# Ranking minibinder variants against nucleoid-associated protein ENW23_12820

The target is nucleoid-associated protein ENW23_12820 from Verrucomicrobiota.

Target sequence: MSSLGKLVKQATRIQRQMEAVQEQLANLTVEASSGGGVVKAVAKCNGTLLSIKIDPQVINPSEPQLLEDLVLAAVNAVLEKASEVSKAEMAKVTGGLPFPGLM

Starting binder sequence: DDITLDEMNRFVAGNRRVNRSMIANYEGMIAFRKALGRRLRGASEAERRTSEENLAYLEEMLAFFQAQARFFLPIFEEVQRQMRAEAAASS

Co-folded model of the target and the binder:
Amino acid sequence: MSSLGKLVKQATRIQRQMEAVQEQLANLTVEASSGGGVVKAVAKCNGTLLSIKIDPQVINPSEPQLLEDLVLAAVNAVLEKASEVSKAEMAKVTGGLPFPGLM
Amino acid sequence: DDITLDEMNRFVAGNRRVNRSMIANYEGMIAFRKALGRRLRGASEAERRTSEENLAYLEEMLAFFQAQARFFLPIFEEVQRQMRAEAAASS
Repeated sequence: MSSLGKLVKQATRIQRQMEAVQEQLANLTVEASSGGGVVKAVAKCNGTLLSIKIDPQVINPSEPQLLEDLVLAAVNAVLEKASEVSKAEMAKVTGGLPFPGLM
Repeated sequence: DDITLDEMNRFVAGNRRVNRSMIANYEGMIAFRKALGRRLRGASEAERRTSEENLAYLEEMLAFFQAQARFFLPIFEEVQRQMRAEAAASS
């Protein structure tokens, strides 16, 4: 088998593994909350935000910044969780790629 | 054994598809994170450091797939073009 043939076949296998991870991430969800549970956010691990649920008790027109801070906290937290899952799953596949410090 | 034209065709198509999908995904995640980052009030130093580390990871992954698409995919496409030309000349 030529060195090109071996390289392409190995790269094809890694390519299929990356596609499988991408599909897996699109089907995995994470959630996070802020304010002790009063705002909850759910996201797919591919970075798509799915839902935000807000307890009505924190909806106060006199203090809009409180709600804004709670929503930002929940969204940032859920996206951090999604990133951590994505990083872990991609690391299982990309350990042999030529990008030092990334893998 | 040498790679067949059919195998090369599937490899190039898969490489193009994966690079495009990954670039779009990381671009979206980075853009959304940057839009949100200007609103992190009251965040602890540890929370800010974790957020910066995760953004750096996303940017490194984007750069990796951009490099694959920019530098390696055209090489694979040129090999594919040569293999197609050889097959046509033999028929």

Every structure here is a computer prediction, and every outcome is calculated from the modelled interface rather than measured.

## The target's N-terminal helix and C-terminal tail

Problem: Binder Phe11, in helix 1, lies against target Val8, Ala11, Thr12 and Gln15. How does the replacement F11L fare?

Solution: It ranks worse, so the starting design remains the current lead. The variant cannot be placed reliably on the target, but leucine presumably covers this patch less fully than a broad ring.

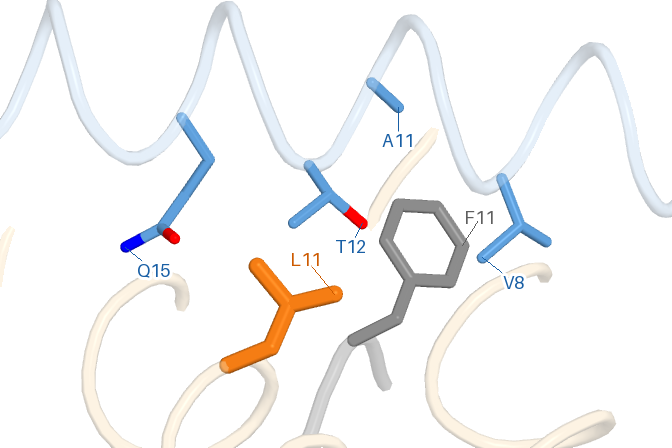
F11L is shown with target Val8, Ala11, Thr12 and Gln15, with the old side chain gray, the new one orange and target residues blue. Here and below, any dashes link polar atoms that lie close in one sampled model; the description keeps to bonds found in a majority of the models.

Problem: Binder Phe32 touches target Val75 and Leu79, binder Tyr57 meets target Lys87, and binder Phe64 nestles among target Leu97, Phe99, Leu102 and Met103. Binder Ala63 has no consistent partner. What do F32V, Y57H, A63N and F64L do together?

Solution: They are predicted to be neutral and are not kept. Val32 grazes target Leu79, His57 retains target Lys87, Leu64 shifts to target Pro98, and Asn63 stays unengaged. The contacts do not explain why thinner packing costs so little.

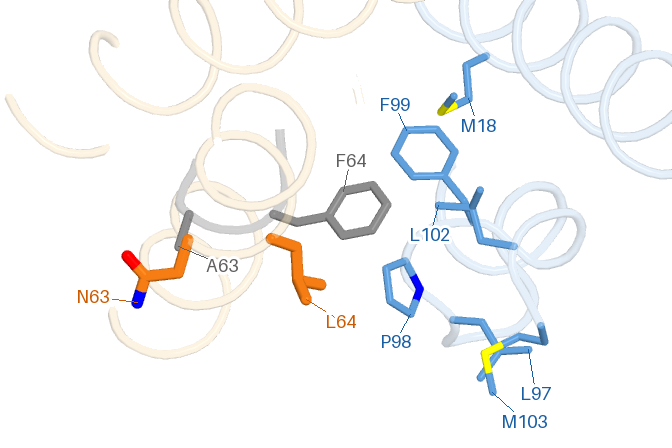
F64L and A63N are shown with target Met18, Leu97, Pro98, Phe99, Leu102 and Met103.

Problem: Binder Val18 rests on target Gln15 and Glu19. What follows from V18Q?

Solution: The replacement is predicted to be tolerated, without displacing the current lead. Gln18 lies against target Gln15 and Met18 and hydrogen-bonds to the former's backbone, perhaps offsetting packing lost elsewhere.

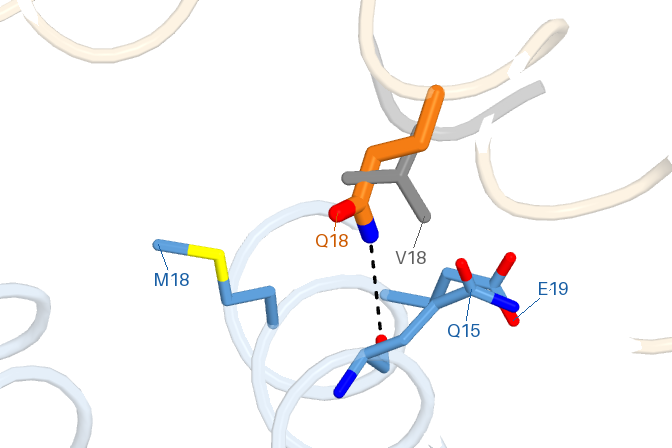
V18Q is shown with target Gln15, Met18 and Glu19.

Problem: Binder Arg17 forms a salt bridge with target Glu19. How does R17H compare?

Solution: This variant is predicted to bind more weakly and is dropped. His17 makes no lasting target contact, probably because histidine is shorter and mostly uncharged.

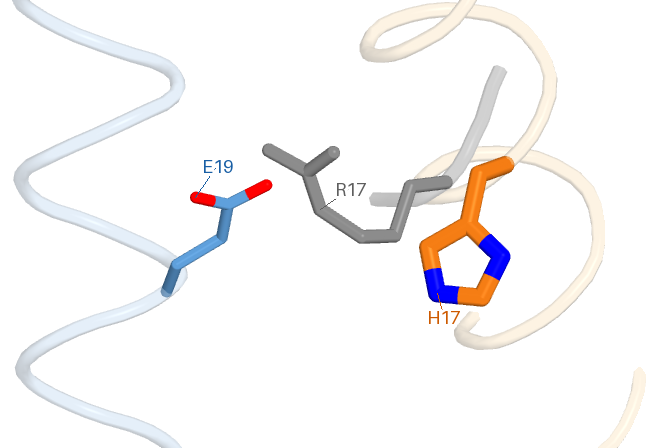
R17H is shown with target Glu19.

Problem: In helix 2, binder Phe64 contacts the target's hydrophobic tail, and binder Phe65 touches target Met18. What happens with F64Y and F65Q?

Solution: The pair ranks far worse and is discarded, leaving no trustworthy model of the complex. Added polarity may suit these greasy surfaces poorly, though the trial cannot apportion blame.

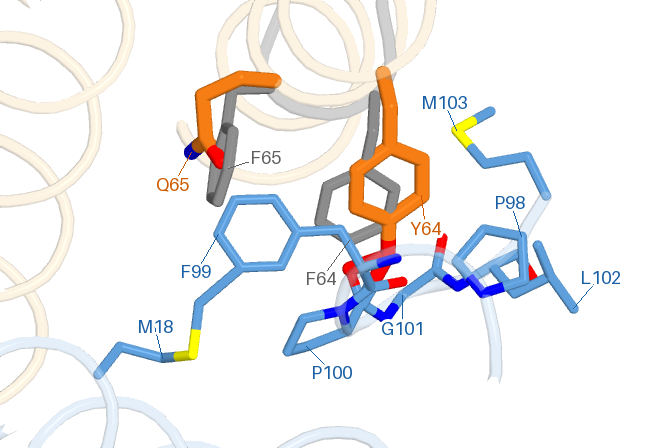
F64Y and F65Q are shown with target Met18 and Pro98 through Met103.

## The target surface from Glu80 to Met90

Problem: Binder Val18 touches target Gln15 and Glu19, binder Met29 brushes target loop residues Asn46 and Gly47, and binder Tyr57 leans on target Lys87. Binder Gln68 lacks a regular partner. Where do V18L, M29R, Y57W and Q68A leave the design?

Solution: The combination is predicted to be beneficial and becomes the current lead. Leu18 contacts target Gln15 and Met18, Trp57 covers target Ser86 and Lys87, and Ala68 stays unengaged. Arg29 settles against the loop and hydrogen-bonds to target Ser86, while binder Asn25 gains a hydrogen bond to the backbone of target Asn46. Greater reach may explain the gain, but no single replacement can take the credit.

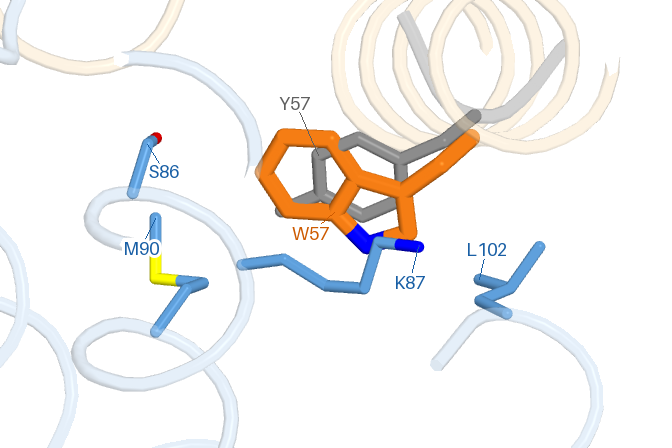
Y57W is shown with target Ser86, Lys87, Met90 and Leu102.

Problem: Binder Tyr26 only skims target Ser86 and Met90. What does Y26Q do?

Solution: It is predicted to be severely damaging and is rejected. No dependable binding geometry emerges. With so little direct contact, the ring may matter chiefly by supporting the binder's own shape.

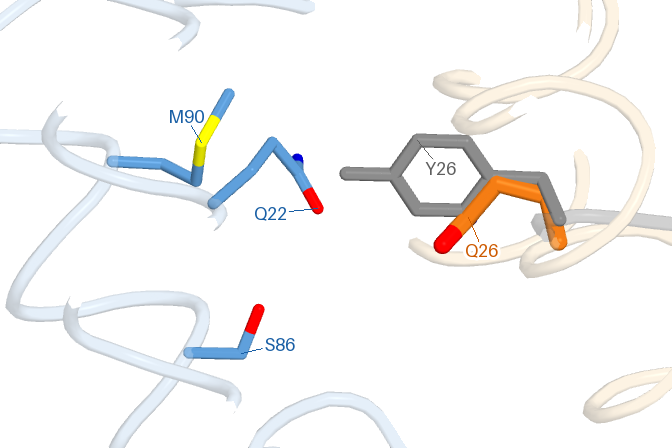
Y26Q is shown with target Gln22, Ser86 and Met90.

Problem: Binder Thr50 lightly touches target Glu80 and Glu84. How does T50S rank?

Solution: It ranks about the same, and the current lead stands. Ser50 hydrogen-bonds to target Glu80, but binder Leu40 loses its packing against target Asn76, so the effects may cancel.

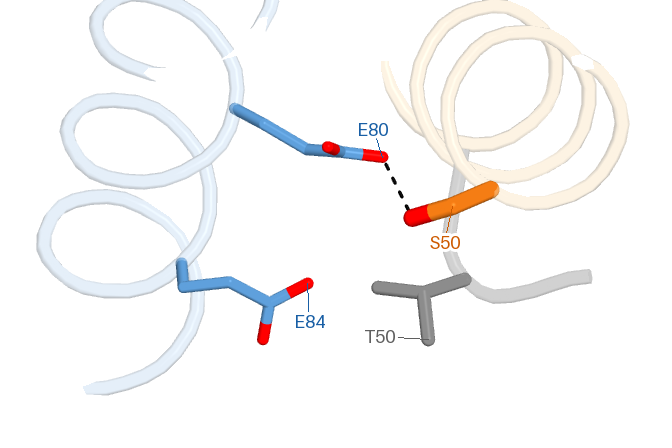
T50S is shown with target Glu80 and Glu84.

Problem: Binder Tyr26 still skims target Ser86 and Met90. What about Y26F?

Solution: This variant is superior by the score and is carried forward. Phe26 just reaches target Met90, and binder Met22 gains packing against target Met18. Taken with Y26Q, this suggests that the position favors a ring without a polar tip.

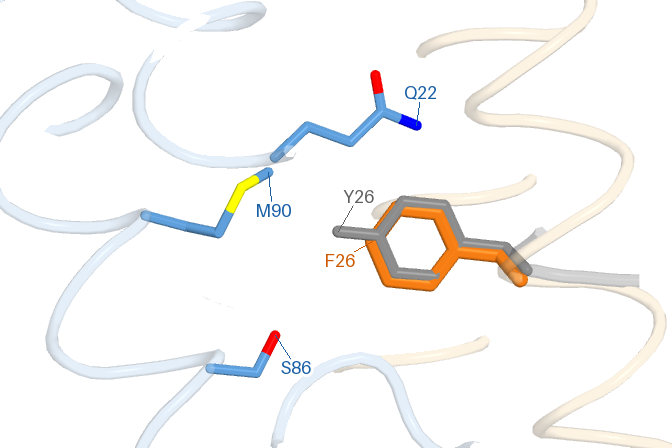
Y26F is shown with target Gln22, Ser86 and Met90.

## The two ends of the interface

Problem: Neither binder Ala43, in the connecting loop, nor binder Ile75, in helix 2, consistently touches the target. What comes of A43L and I75F?

Solution: Together they are predicted to be advantageous, and both join the current lead. Phe75 reaches target Leu4, and Leu43 grazes target Asn76. Binder Leu36 and Leu40 also gain packing around target Leu72. Wider hydrophobic coverage probably helps, though either replacement could be responsible.

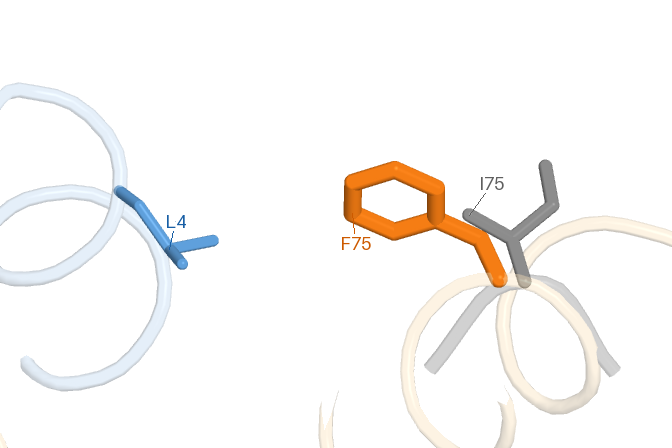
I75F is shown with target Leu4.

Problem: Binder Asp2 hydrogen-bonds to the backbone and side chain of target Ser2. What is the effect of D2T?

Solution: The replacement is predicted to be neutral and is not adopted. Thr2 holds no persistent contact, which suggests that these bonds between flexible chain ends contribute little.

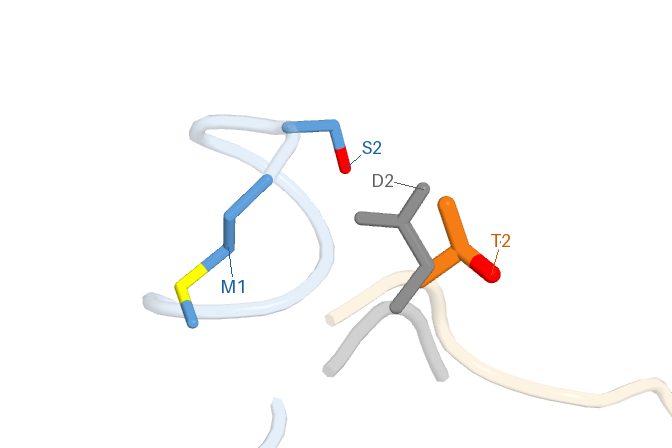
D2T is shown with target Met1 and Ser2.

Problem: Binder Asp1 hydrogen-bonds through its backbone to target Lys9, binder Leu40 touches target Leu72 and Asn76, and binder Trp57 spans target Ser86, Lys87 and Met90. Binder Glu60 has no stable partner. How do D1W, L40W, W57E and E60Y fare?

Solution: The variant is inferior by the score and is set aside. Trp1 meets target Leu4, Trp40 keeps only target Asn76, and Tyr60 finds no partner. Glu57 contacts only target Lys87, forming a salt bridge. That bridge may not repay the lost packing, although the replacements cannot be judged separately.

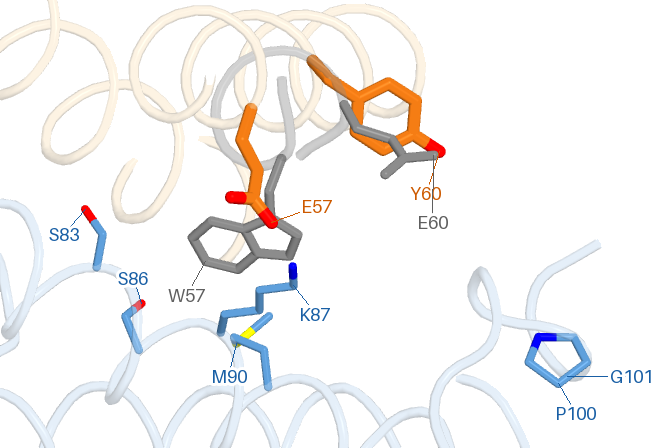
W57E and E60Y are shown with target Ser83, Ser86, Lys87, Met90, Pro100 and Gly101.

## Around target Gln15 and Glu80

Problem: Binder Leu18 sits against target Gln15 and Met18, while binder Ser51 hydrogen-bonds to target Glu80. What do L18N and S51H bring?

Solution: The design is predicted to bind far more weakly, so neither is kept. Asn18 merely brushes target Met18, Glu19 and Gln22, and His51 grazes target Glu80 without the hydrogen bond. Asparagine may pack less well than leucine, valine or the longer glutamine, or histidine may be too bulky for serine's place.

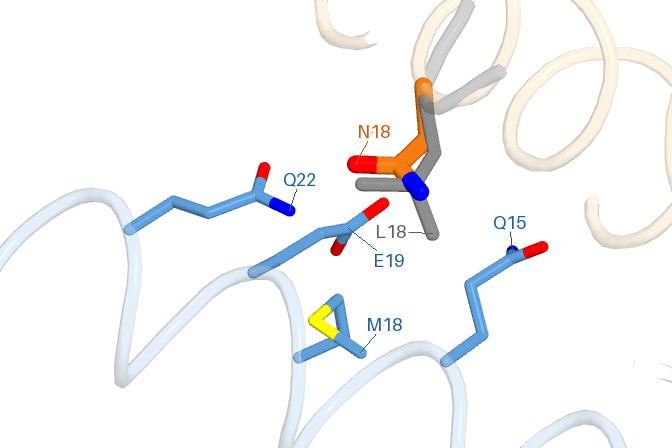
L18N is shown with target Gln15, Met18, Glu19 and Gln22.

Problem: Binder Leu18 has those same partners, and binder Phe76 covers target Leu7 and Val8. How do L18P and F76A compare?

Solution: They rank far worse, leaving the current lead in place. Pro18 disengages, Ala76 scarcely reaches target Val8, and binder Asn15 loses its backbone hydrogen bond to target Gln15. Proline likely distorts helix 1 while alanine uncovers a hydrophobic patch, and either could dominate.

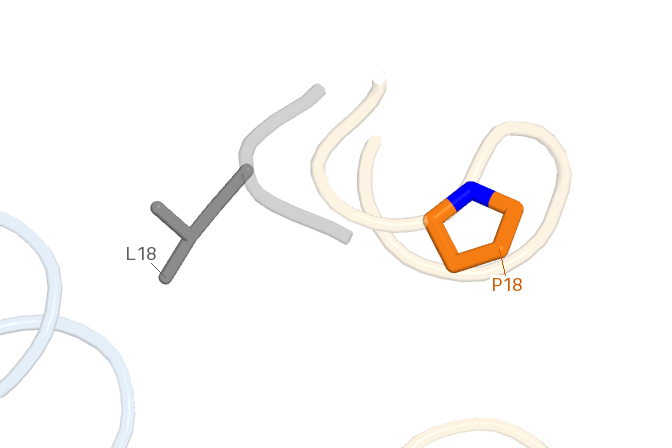
L18P is shown with the old binder overlaid on the new pose and no target residue near enough to draw.

Problem: Binder Asp2 hydrogen-bonds to target Ser2, while binder Asn54 hydrogen-bonds to target Glu80 and touches target Ser83. What results from D2E and N54M?

Solution: The pair is predicted to be tolerated, with no real gain, and is not retained. Glu2 skims target Ser2 and Lys9, and Met54 lies along target Ser83 and Glu84. New packing may roughly balance the lost hydrogen bonds.

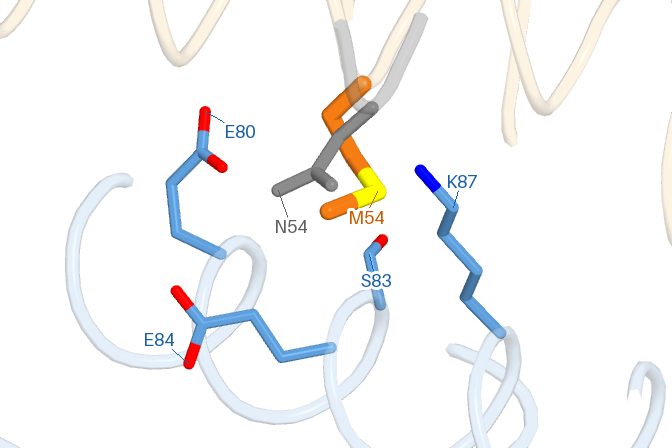
N54M is shown with target Glu80, Ser83, Glu84 and Lys87.

Problem: Binder Ile3 touches target Val8, binder Phe11 covers target Val8, Ala11, Thr12 and Gln15, and binder Leu58 grazes target Ser83. Binder Arg33 hydrogen-bonds to target Asn76 and forms a salt bridge with target Glu80. What do I3F, F11L, R33Y and L58N do?

Solution: The set is predicted to be strongly deleterious and is dropped. Phe3 meets target Val8 and Lys9, and Asn58 still grazes target Ser83. Leu11 keeps only target Thr12, and Tyr33 makes just glancing contacts. F11L, already unfavorable alone, probably contributes, as may the missing salt bridge.

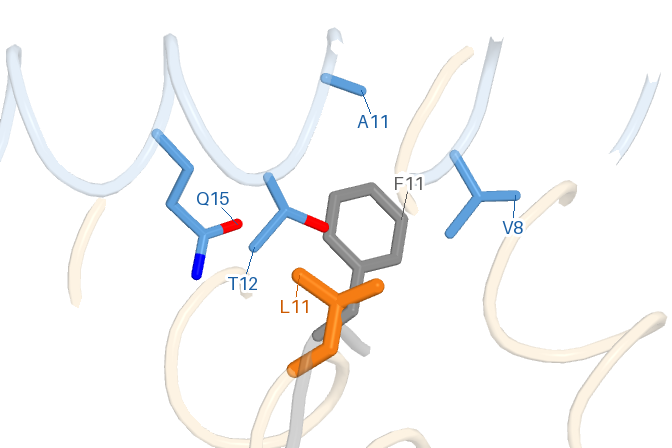
F11L is shown with target Val8, Ala11, Thr12 and Gln15.

## The whole interface

The best design carries V18L, Y26F, M29R, A43L, Y57W, Q68A and I75F. It ranks far better than the start, and its interface is predicted with confidence.

Final binder sequence: DDITLDEMNRFVAGNRRLNRSMIANFEGRIAFRKALGRRLRGLSEAERRTSEENLAWLEEMLAFFQAAARFFLPFFEEVQRQMRAEAAASS

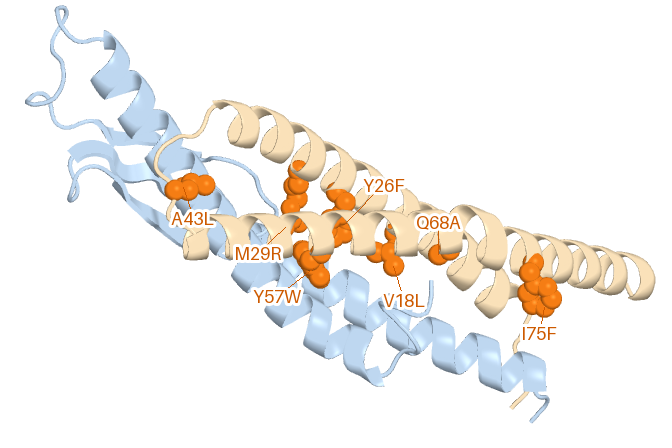
The final complex shows the target in pale blue, the binder in pale orange and side chains that differ from the start as orange spheres.

Along the target's N-terminal helix, the predictions favor substantial hydrophobic side chains: binder Phe11 most clearly, with Leu18, Phe65, Phe75 and Phe76 supported by combined trials. They also favor a nonpolar ring at binder position 26, despite its light contact. Binder Leu36, Leu40 and Trp57 cover the target helix running from Leu72 to Met90, while smaller hydrophobic residues appear tolerable at binder positions 32 and 64.

The favored polar side chains have specific partners. Binder Arg29 reaches target Ser86, and binder Arg33, Ser51 and Asn54 surround target Glu80, though Asn54 appears replaceable. Arginine also outranks histidine at binder position 17, where it pairs with target Glu19 in the starting design.

The predictions argue against shrinking binder Phe11 or making position 26 polar. Less directly, they disfavor proline in helix 1, added polarity across binder positions 64 and 65, and trading broad packing for a lone salt bridge.